The target is the bacterial response regulator Rcp1.

Target sequence: MNSRPLRILLADDNTAHAKLVMRIFADHRLTNTVEHVTDGEATLDYLLHRCEFRNAPDYPLPDAVLLDLNLPKIDGLNVLKSIRETDRLRRLPVIILSTSNATTDVTRAYELGANSYLVKPTDFEQFSQMINDLGDFWLHWNRSPWATP

Starting binder sequence: DDDDEELSEEELKEIAEIALKYGEKYGDDIFELMTAIFTALVSYKYVKDKEIRKLIAKQLRNALKTLKEKLKQ

The two are predicted to dock like this:
Amino acid sequence: MNSRPLRILLADDNTAHAKLVMRIFADHRLTNTVEHVTDGEATLDYLLHRCEFRNAPDYPLPDAVLLDLNLPKIDGLNVLKSIRETDRLRRLPVIILSTSNATTDVTRAYELGANSYLVKPTDFEQFSQMINDLGDFWLHWNRSPWATP
Amino acid sequence: DDDDEELSEEELKEIAEIALKYGEKYGDDIFELMTAIFTALVSYKYVKDKEIRKLIAKQLRNALKTLKEKLKQ
């Protein structure tokens, strides 16, 4: 009964934030399967196997998406809307990871079908700890009976 | 009315315990729901804004209700 690594798609154009997330997940031995895209168009191209991601075996669908709202080209709320409008992506967990603490943004994200909304702490120690707690959850999932293939 | 309140420590413990118990039993079938519950618990731990905490609490209570419905015999 062996768990498999979870695949996470990180959609975030902030290089410092993305590097932090990937480093922390590497420490949890999950992150050899973290894929990183930097805009909304690339996010949808990845999930729909379009353009540079067209060779689907090289870019398996993730188990979850960490989605920043402030993405170039297509913003995160419109990416979320497109994900939920696509039948084969309808159940894909989408966790918003955003600097916005506006209640209107949180409300709209949930209305559009976000599974969770994480506000990025301004303090990097707090941000790191929050990401570490996410890594702990997904690492626990990988080692639990319900996470095996 | 209760949906607008923050989560008590007892509610947080109940949500986590139920999610762990039934995650073990139902595995991949409820992965999206378990991910939603646990990531929302993480969010709730770090968010300070009272109104956002209430929105997250409402989502957690709804997710718990959905989980309990899936687990009825």

All structures and binding outcomes here are computed rather than measured, with each design judged by its predicted interface.

## Design 1: Both ends of helix 2

What do D28Y, D29G and Y46L do to the starting binder?

Result: Predicted binding is greatly reduced. Binder Tyr46 originally hydrogen-bonds to target Asp133 and the Gln129 backbone, which a leucine side chain cannot do. That may contribute, but the mutant cannot be placed reliably, so its contacts are unknown.

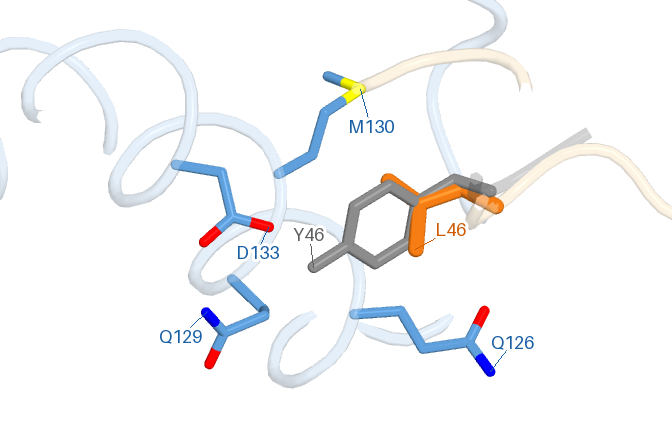
Y46L near target Gln129, Met130 and Asp133, with the old side chain gray, the new one orange and target residues blue. Here and below, any dashes link polar atoms that lie close in one sampled model; the text counts only contacts that most of the models share.

## Design 2: Exchanging tyrosines

How does the binder fare with A40Y and Y46M in helix 2 and I52Y in helix 3?

Result: It ranks far lower than the start, with no dependable model of the complex. Binder Ala40 normally makes a backbone hydrogen bond to target Ser116, so tyrosine may crowd this close approach. Methionine also lacks the hydroxyl of Tyr46.

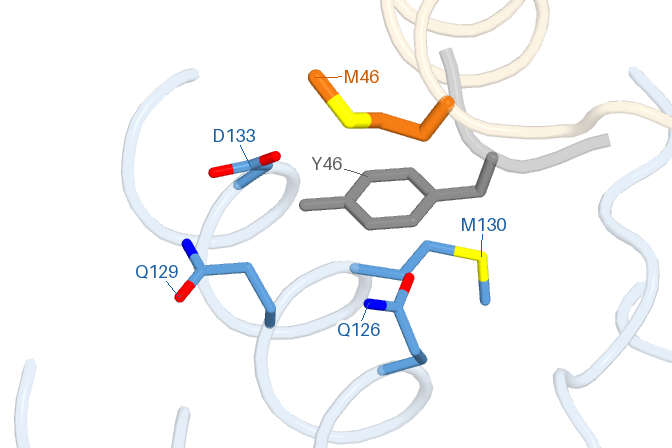
Y46M laid onto the earlier pose, near target Gln129, Met130 and Asp133.

## Design 3: A mutation in each helix

What follows from L20M, A36S and A57V?

Result: Predicted binding is improved, making this the best design so far. Binder Ser36 keeps alanine's backbone hydrogen bond to target Ser116 and adds a bond to target Asn115, as does binder Glu32. Met20 and Val57 make no consistent contact, so the small hydroxyl is a plausible, though unisolated, cause. All three mutations carry forward.

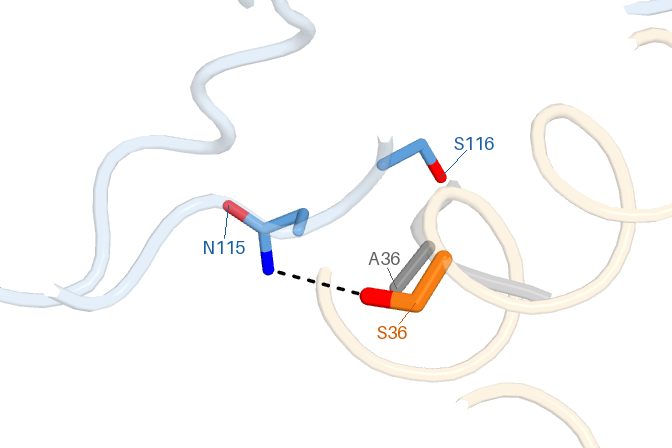
A36S beside target Asn115 and Ser116.

## Design 4: The face of helix 3

How do I52T, L55F and Q59W compare with Design 3?

Result: The design is predicted to bind worse. Binder Thr52 gains a hydrogen bond to the target's Asn101 backbone, and both new rings rest against target Tyr110. However, the binder shifts and its Ser36 loses the backbone bond to target Ser116, which may outweigh those gains.

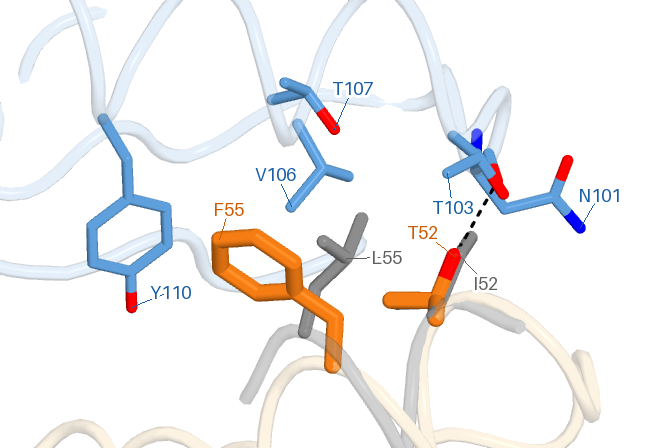
L55F and I52T near target Asn101, Val106 and Tyr110.

## Design 5: Larger side chains across the helices

What happens with K25W, T35L, S36L and E51Y?

Result: Predicted binding drops sharply. Binder Trp25 and Tyr51 reach target Trp141 and Thr103, respectively, but Leu36 gives up the hydrogen bond to target Asn115. Binder Thr39 and Ala40 also lose their bonds to target Ser116, suggesting that the leucines keep helix 2 from seating closely.

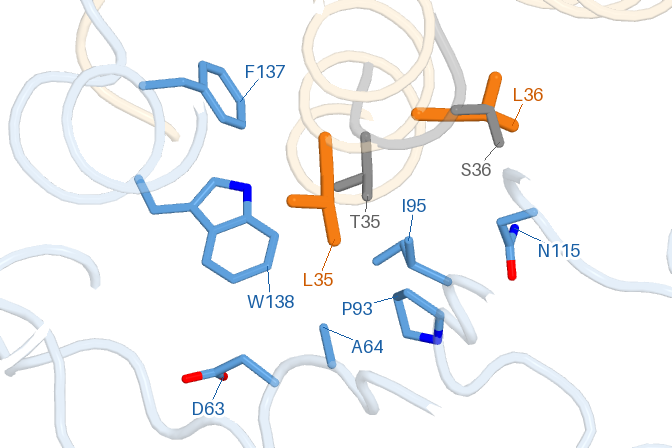
T35L and S36L near target Pro93, Asn115 and Trp138.

## Design 6: Around the rim

Do Y26R, D29Q, L55S and I56V, spread over all three helices, change the ranking?

Result: It stays about the same, and Design 3 is kept. Binder Gln29 now leans on target Arg91, while Ser55 only grazes target Val106, where leucine made firm contact. These changes may be minor or may cancel.

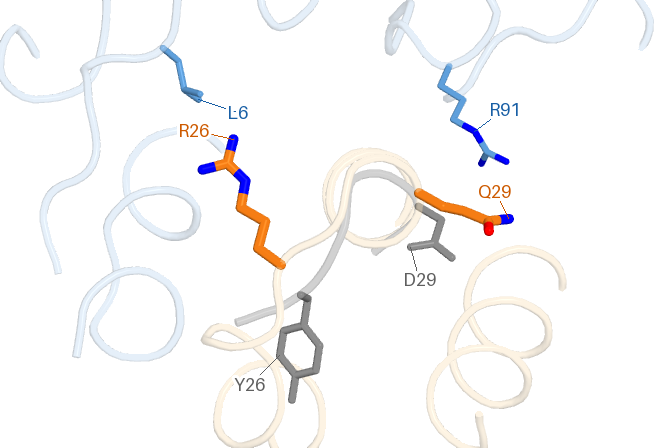
Y26R and D29Q near target Leu6 and Arg91.

## Design 7: Flanking the central helix

What is the effect of Y26R, D29S and the loop mutation V47A?

Result: Predicted binding is essentially unchanged, and none is adopted. Binder Arg26 hydrogen-bonds to the target's Arg4 backbone and touches its Leu6, without evident net benefit. Binder Asp29 and Val47 have only glancing contacts to lose, which may explain why shortening them is tolerated.

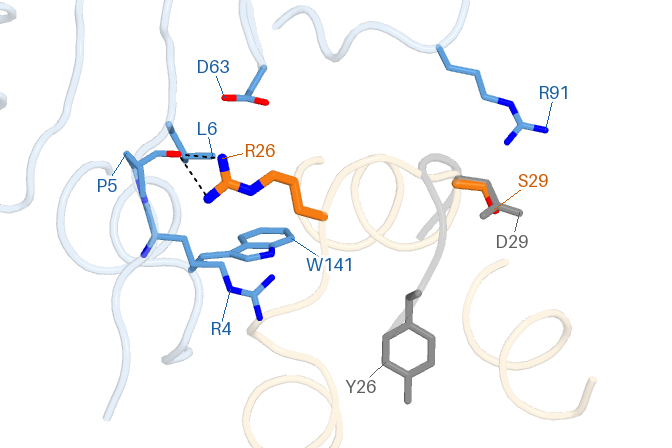
Y26R and D29S near target Arg4, Leu6 and Arg91, with the old binder laid onto the new pose.

## Design 8: Along helix 2

How does the interface respond to F31K, T39S, S43L and Y46R?

Result: The design ranks far lower, and its placement is uncertain. In Design 3, binder Phe31 lies against target Pro93 and Trp141, and Tyr46 against target Met130. Flexible, charged side chains probably suit these largely nonpolar surfaces poorly, although the other two mutations may share the blame.

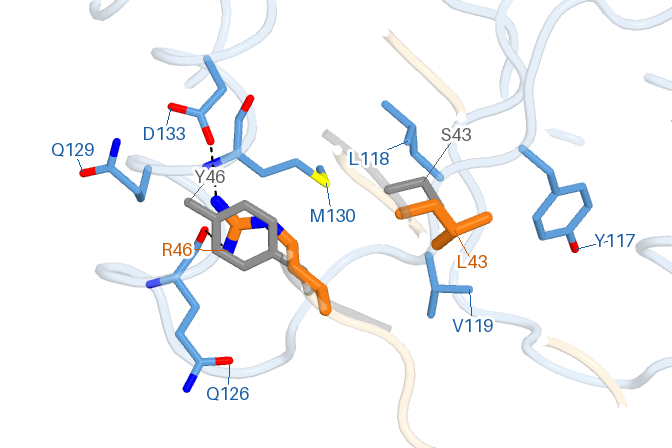
Y46R and S43L near target Tyr117, Leu118, Met130 and Asp133.

## Design 9: Helices 1 and 2

Where do G23K, K25N, S36E and F38I leave the binder?

Result: It ranks about level with Design 3, which stays in place. Binder Ile38 keeps the contact with target Phe137 and reaches Trp138 and Trp141. Binder Glu36 loses the hydrogen bond to target Asn115 but preserves the backbone bond to Ser116. Gains and losses may balance.

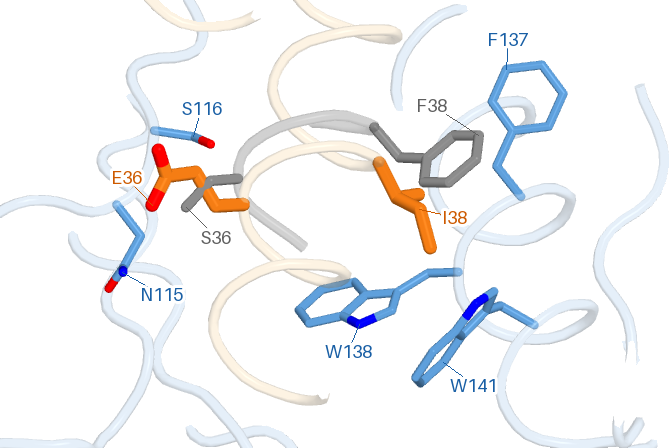
F38I and S36E near target Asn115, Ser116, Phe137, Trp138 and Trp141.

## Design 10: Peripheral positions

What comes of D28N in helix 2, V47L in the loop and I56Q in helix 3?

Result: The design is predicted to bind much more weakly. Locally little changes beyond firmer contact between binder Leu47 and target Val119. Elsewhere, binder Glu32 and Tyr46 lose hydrogen bonds to target Asn115 and Met130, respectively, but the contacts do not clearly explain so large a drop.

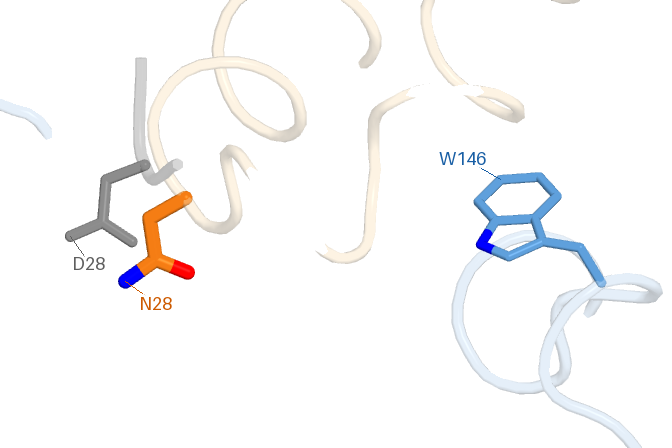
D28N near target Trp146.

## Design 11: Nonpolar substitutions

What if K25M in helix 1 joins E32F, T35A and V42F in helix 2?

Result: Predicted binding is severely reduced, and no trustworthy bound arrangement emerges. E32F removes the charge that pairs with target Arg91. Binder Val42 normally nestles against target Leu118, Asp133 and Leu134, where phenylalanine may be too large.

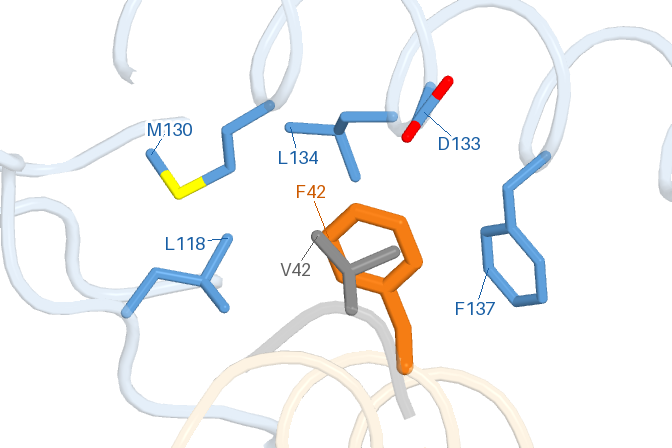
V42F near target Leu118, Asp133 and Leu134.

## Design 12: Mid-helix 2 and helix 3

How do T39S, A40G and Q59L fare?

Result: Together they are predicted to impair binding. Binder Ser39 still hydrogen-bonds to target Ser116 but, lacking threonine's methyl group, no longer touches Leu134. Binder Gly40 keeps its backbone bond, though glycine may loosen the helix. Leu59 meets target Tyr110, as glutamine does.

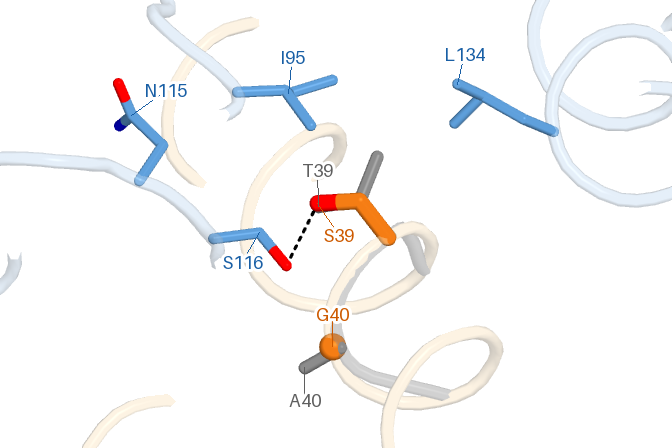
T39S and A40G near target Ile95, Ser116 and Leu134.

## Design 13: Neighboring rings

What do T35F, S36F and K45L do on helix 2?

Result: The design ranks far lower. Both rings touch target Pro93, but the binder shifts and loses hydrogen bonds to target Asn115 and Ser116. Binder Leu45 also forfeits lysine's salt bridge with target Asp133. As in Design 5, hydrophobic bulk at positions 35 and 36 appears to disturb the polar contacts.

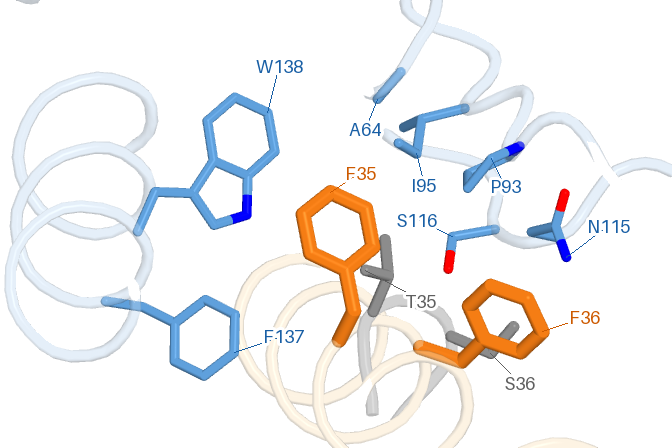
T35F and S36F near target Pro93, Ile95, Asn115 and Trp138.

## Design 14: Size and charge

What happens with Y26H, V42A, K45D and I52M, spanning all three helices?

Result: Much weaker binding is predicted, and the new contacts cannot be assigned. K45D puts a negative charge where lysine pairs with target Asp133, probably causing repulsion. Binder Ala42 may underfill its site, and Met52 may fit differently from isoleucine against target Asn101 and Val106.

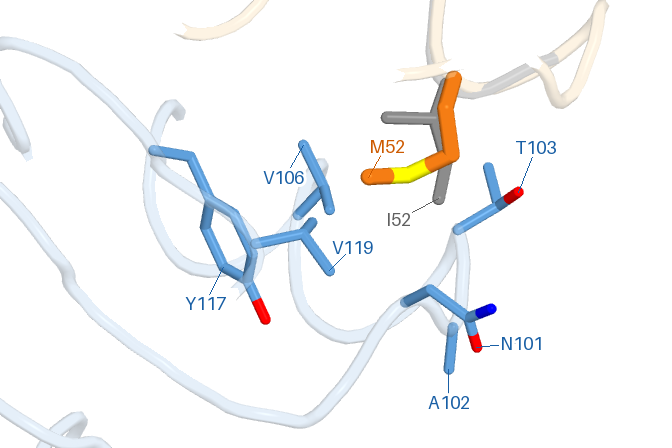
I52M near target Asn101 and Val106.

## Design 15: Aliphatic positions in helix 2

How do L33E, M34V and V42I compare with Design 3?

Result: The design is predicted to bind more tightly and becomes the best design so far. Binder Glu33 forms a salt bridge with target Arg91, where leucine offers no lasting contact. Val34 adds target Phe137 to the existing Trp141 contact, and Ile42 keeps valine's partners, perhaps filling the space better. All three carry forward, their separate contributions unknown.

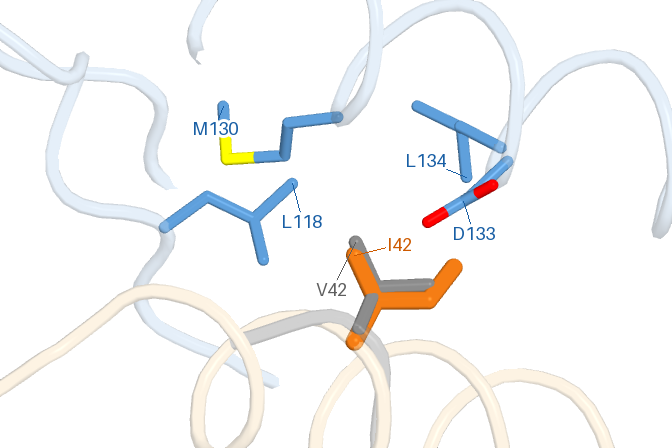
V42I near target Leu118, Asp133 and Leu134.

## Design 16: Polar to nonpolar

What follows from E24L in helix 1 with T35V and T39V in helix 2?

Result: Predicted binding is reduced relative to Design 15. Valine resembles threonine in shape and makes additional packing contacts here, but binder Val39 has no hydroxyl for target Ser116. The salt bridge from binder Glu33 to target Arg91 also disappears. Extra packing apparently fails to repay these polar losses.

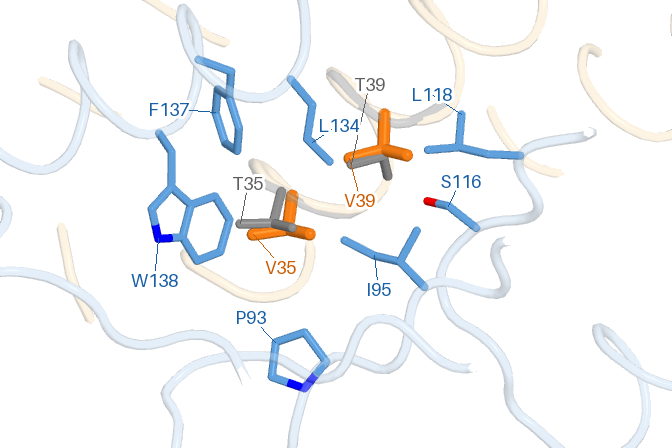
T39V and T35V near target Pro93, Ile95, Ser116 and Leu118.

## Design 17: Either side of the loop

Where do Y46M in helix 2 and E51L and Q59H in helix 3 rank?

Result: They rank lower than Design 15. Binder Met46 touches target Pro121 and Met130 but loses tyrosine's hydrogen bonds to Asp133 and the Gln129 and Met130 backbones. This seems the likeliest cost, since binder Leu51 packs against target Thr103 and His59 retains target Tyr110.

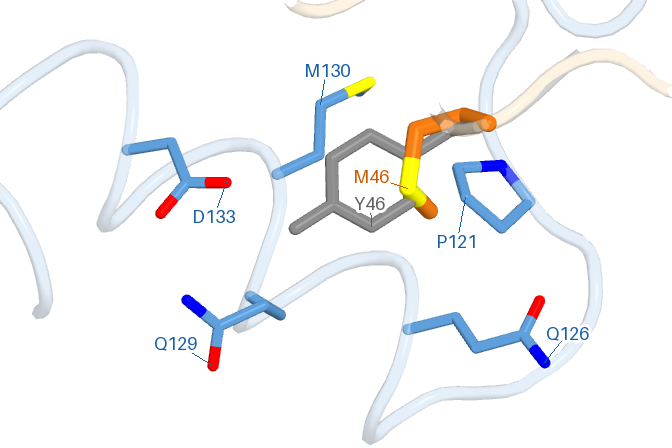
Y46M near target Pro121, Gln129, Met130 and Asp133.

## Design 18: Acidic residues

What is the effect of E24D in helix 1 with D28S and E32Q in helix 2?

Result: The design is predicted to bind worse. The shorter binder Asp24 no longer reaches target Trp146, and Ser28 loses the hydrogen bond to target Trp141. Neutral Gln32 still touches target Arg91 but cannot form a salt bridge. Both reach and charge may matter.

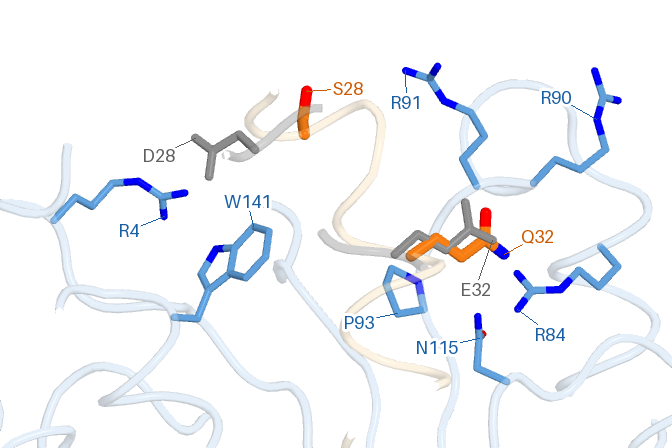
E32Q and D28S near target Arg91, Pro93, Asn115 and Trp141.

## Design 19: Hydroxyls and lysines

What do E9K in helix 1, F31Y and S43A in helix 2, and D49K in the loop do?

Result: They are predicted to improve binding, and all are kept. Binder Tyr31 retains ring contacts with target Pro93 and Trp141 while adding hydrogen bonds to Trp138 and the Asp63 backbone. Ala43 trades a bond to the target's Tyr117 backbone for packing against its Leu118. Lys49 bonds to the target's Asn101 backbone, while Lys9 makes no regular contact. The added hydrogen bonds plausibly help, but no mutation is tested alone.

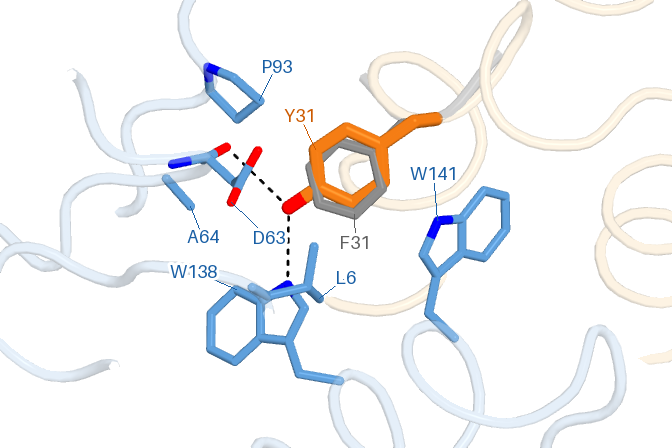
F31Y near target Asp63, Pro93, Trp138 and Trp141.

## What the target wants

Design 19 is the best overall and ranks far higher than the start. It combines the mutations of Designs 3, 15 and 19.

Final binder sequence: DDDDEELSKEELKEIAEIAMKYGEKYGDDIYEEVTSIFTALIAYKYVKKKEIRKLIVKQLRNALKTLKEKLKQ

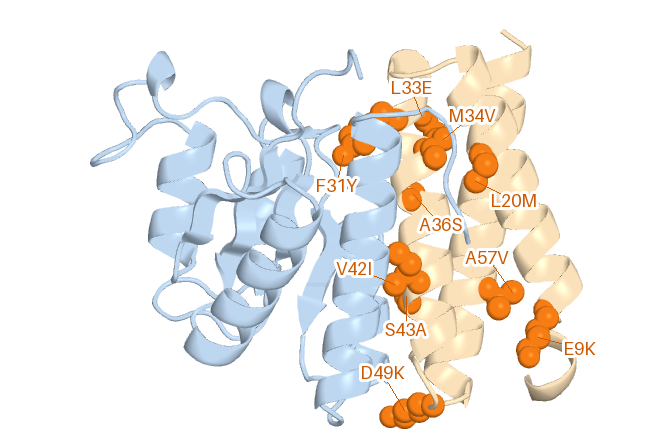
The final complex, with the target pale blue, the binder pale orange and side chains that differ from the start as orange spheres.

The predictions favor a closely seated helix 2, although preferences at single positions are inferred from grouped mutations. At its center, they favor small binder residues: Ser36, Thr39 and Ala40 hydrogen-bonding to the target's Asn115–Ser116 segment, flanked by Thr35 and Ala43. Medium-sized, branched side chains suit the nonpolar patches, with Val34 against target Phe137 and Trp141, and Ile42 against target Leu134.

Toward the helix ends, the models favor tyrosines at 31 and 46, combining ring packing with hydrogen bonds. They also favor complementary charges: acidic residues at 28, 32 and 33 near target Arg4 and Arg91, and Lys45 opposite target Asp133.

The predictions argue against hydrophobic bulk at 35 and 36, aromatic rings at 40 or 42, and replacing Thr39, Lys45 or Tyr46. Added contact at the rim is not expected to compensate for disturbing the central hydrogen bonds.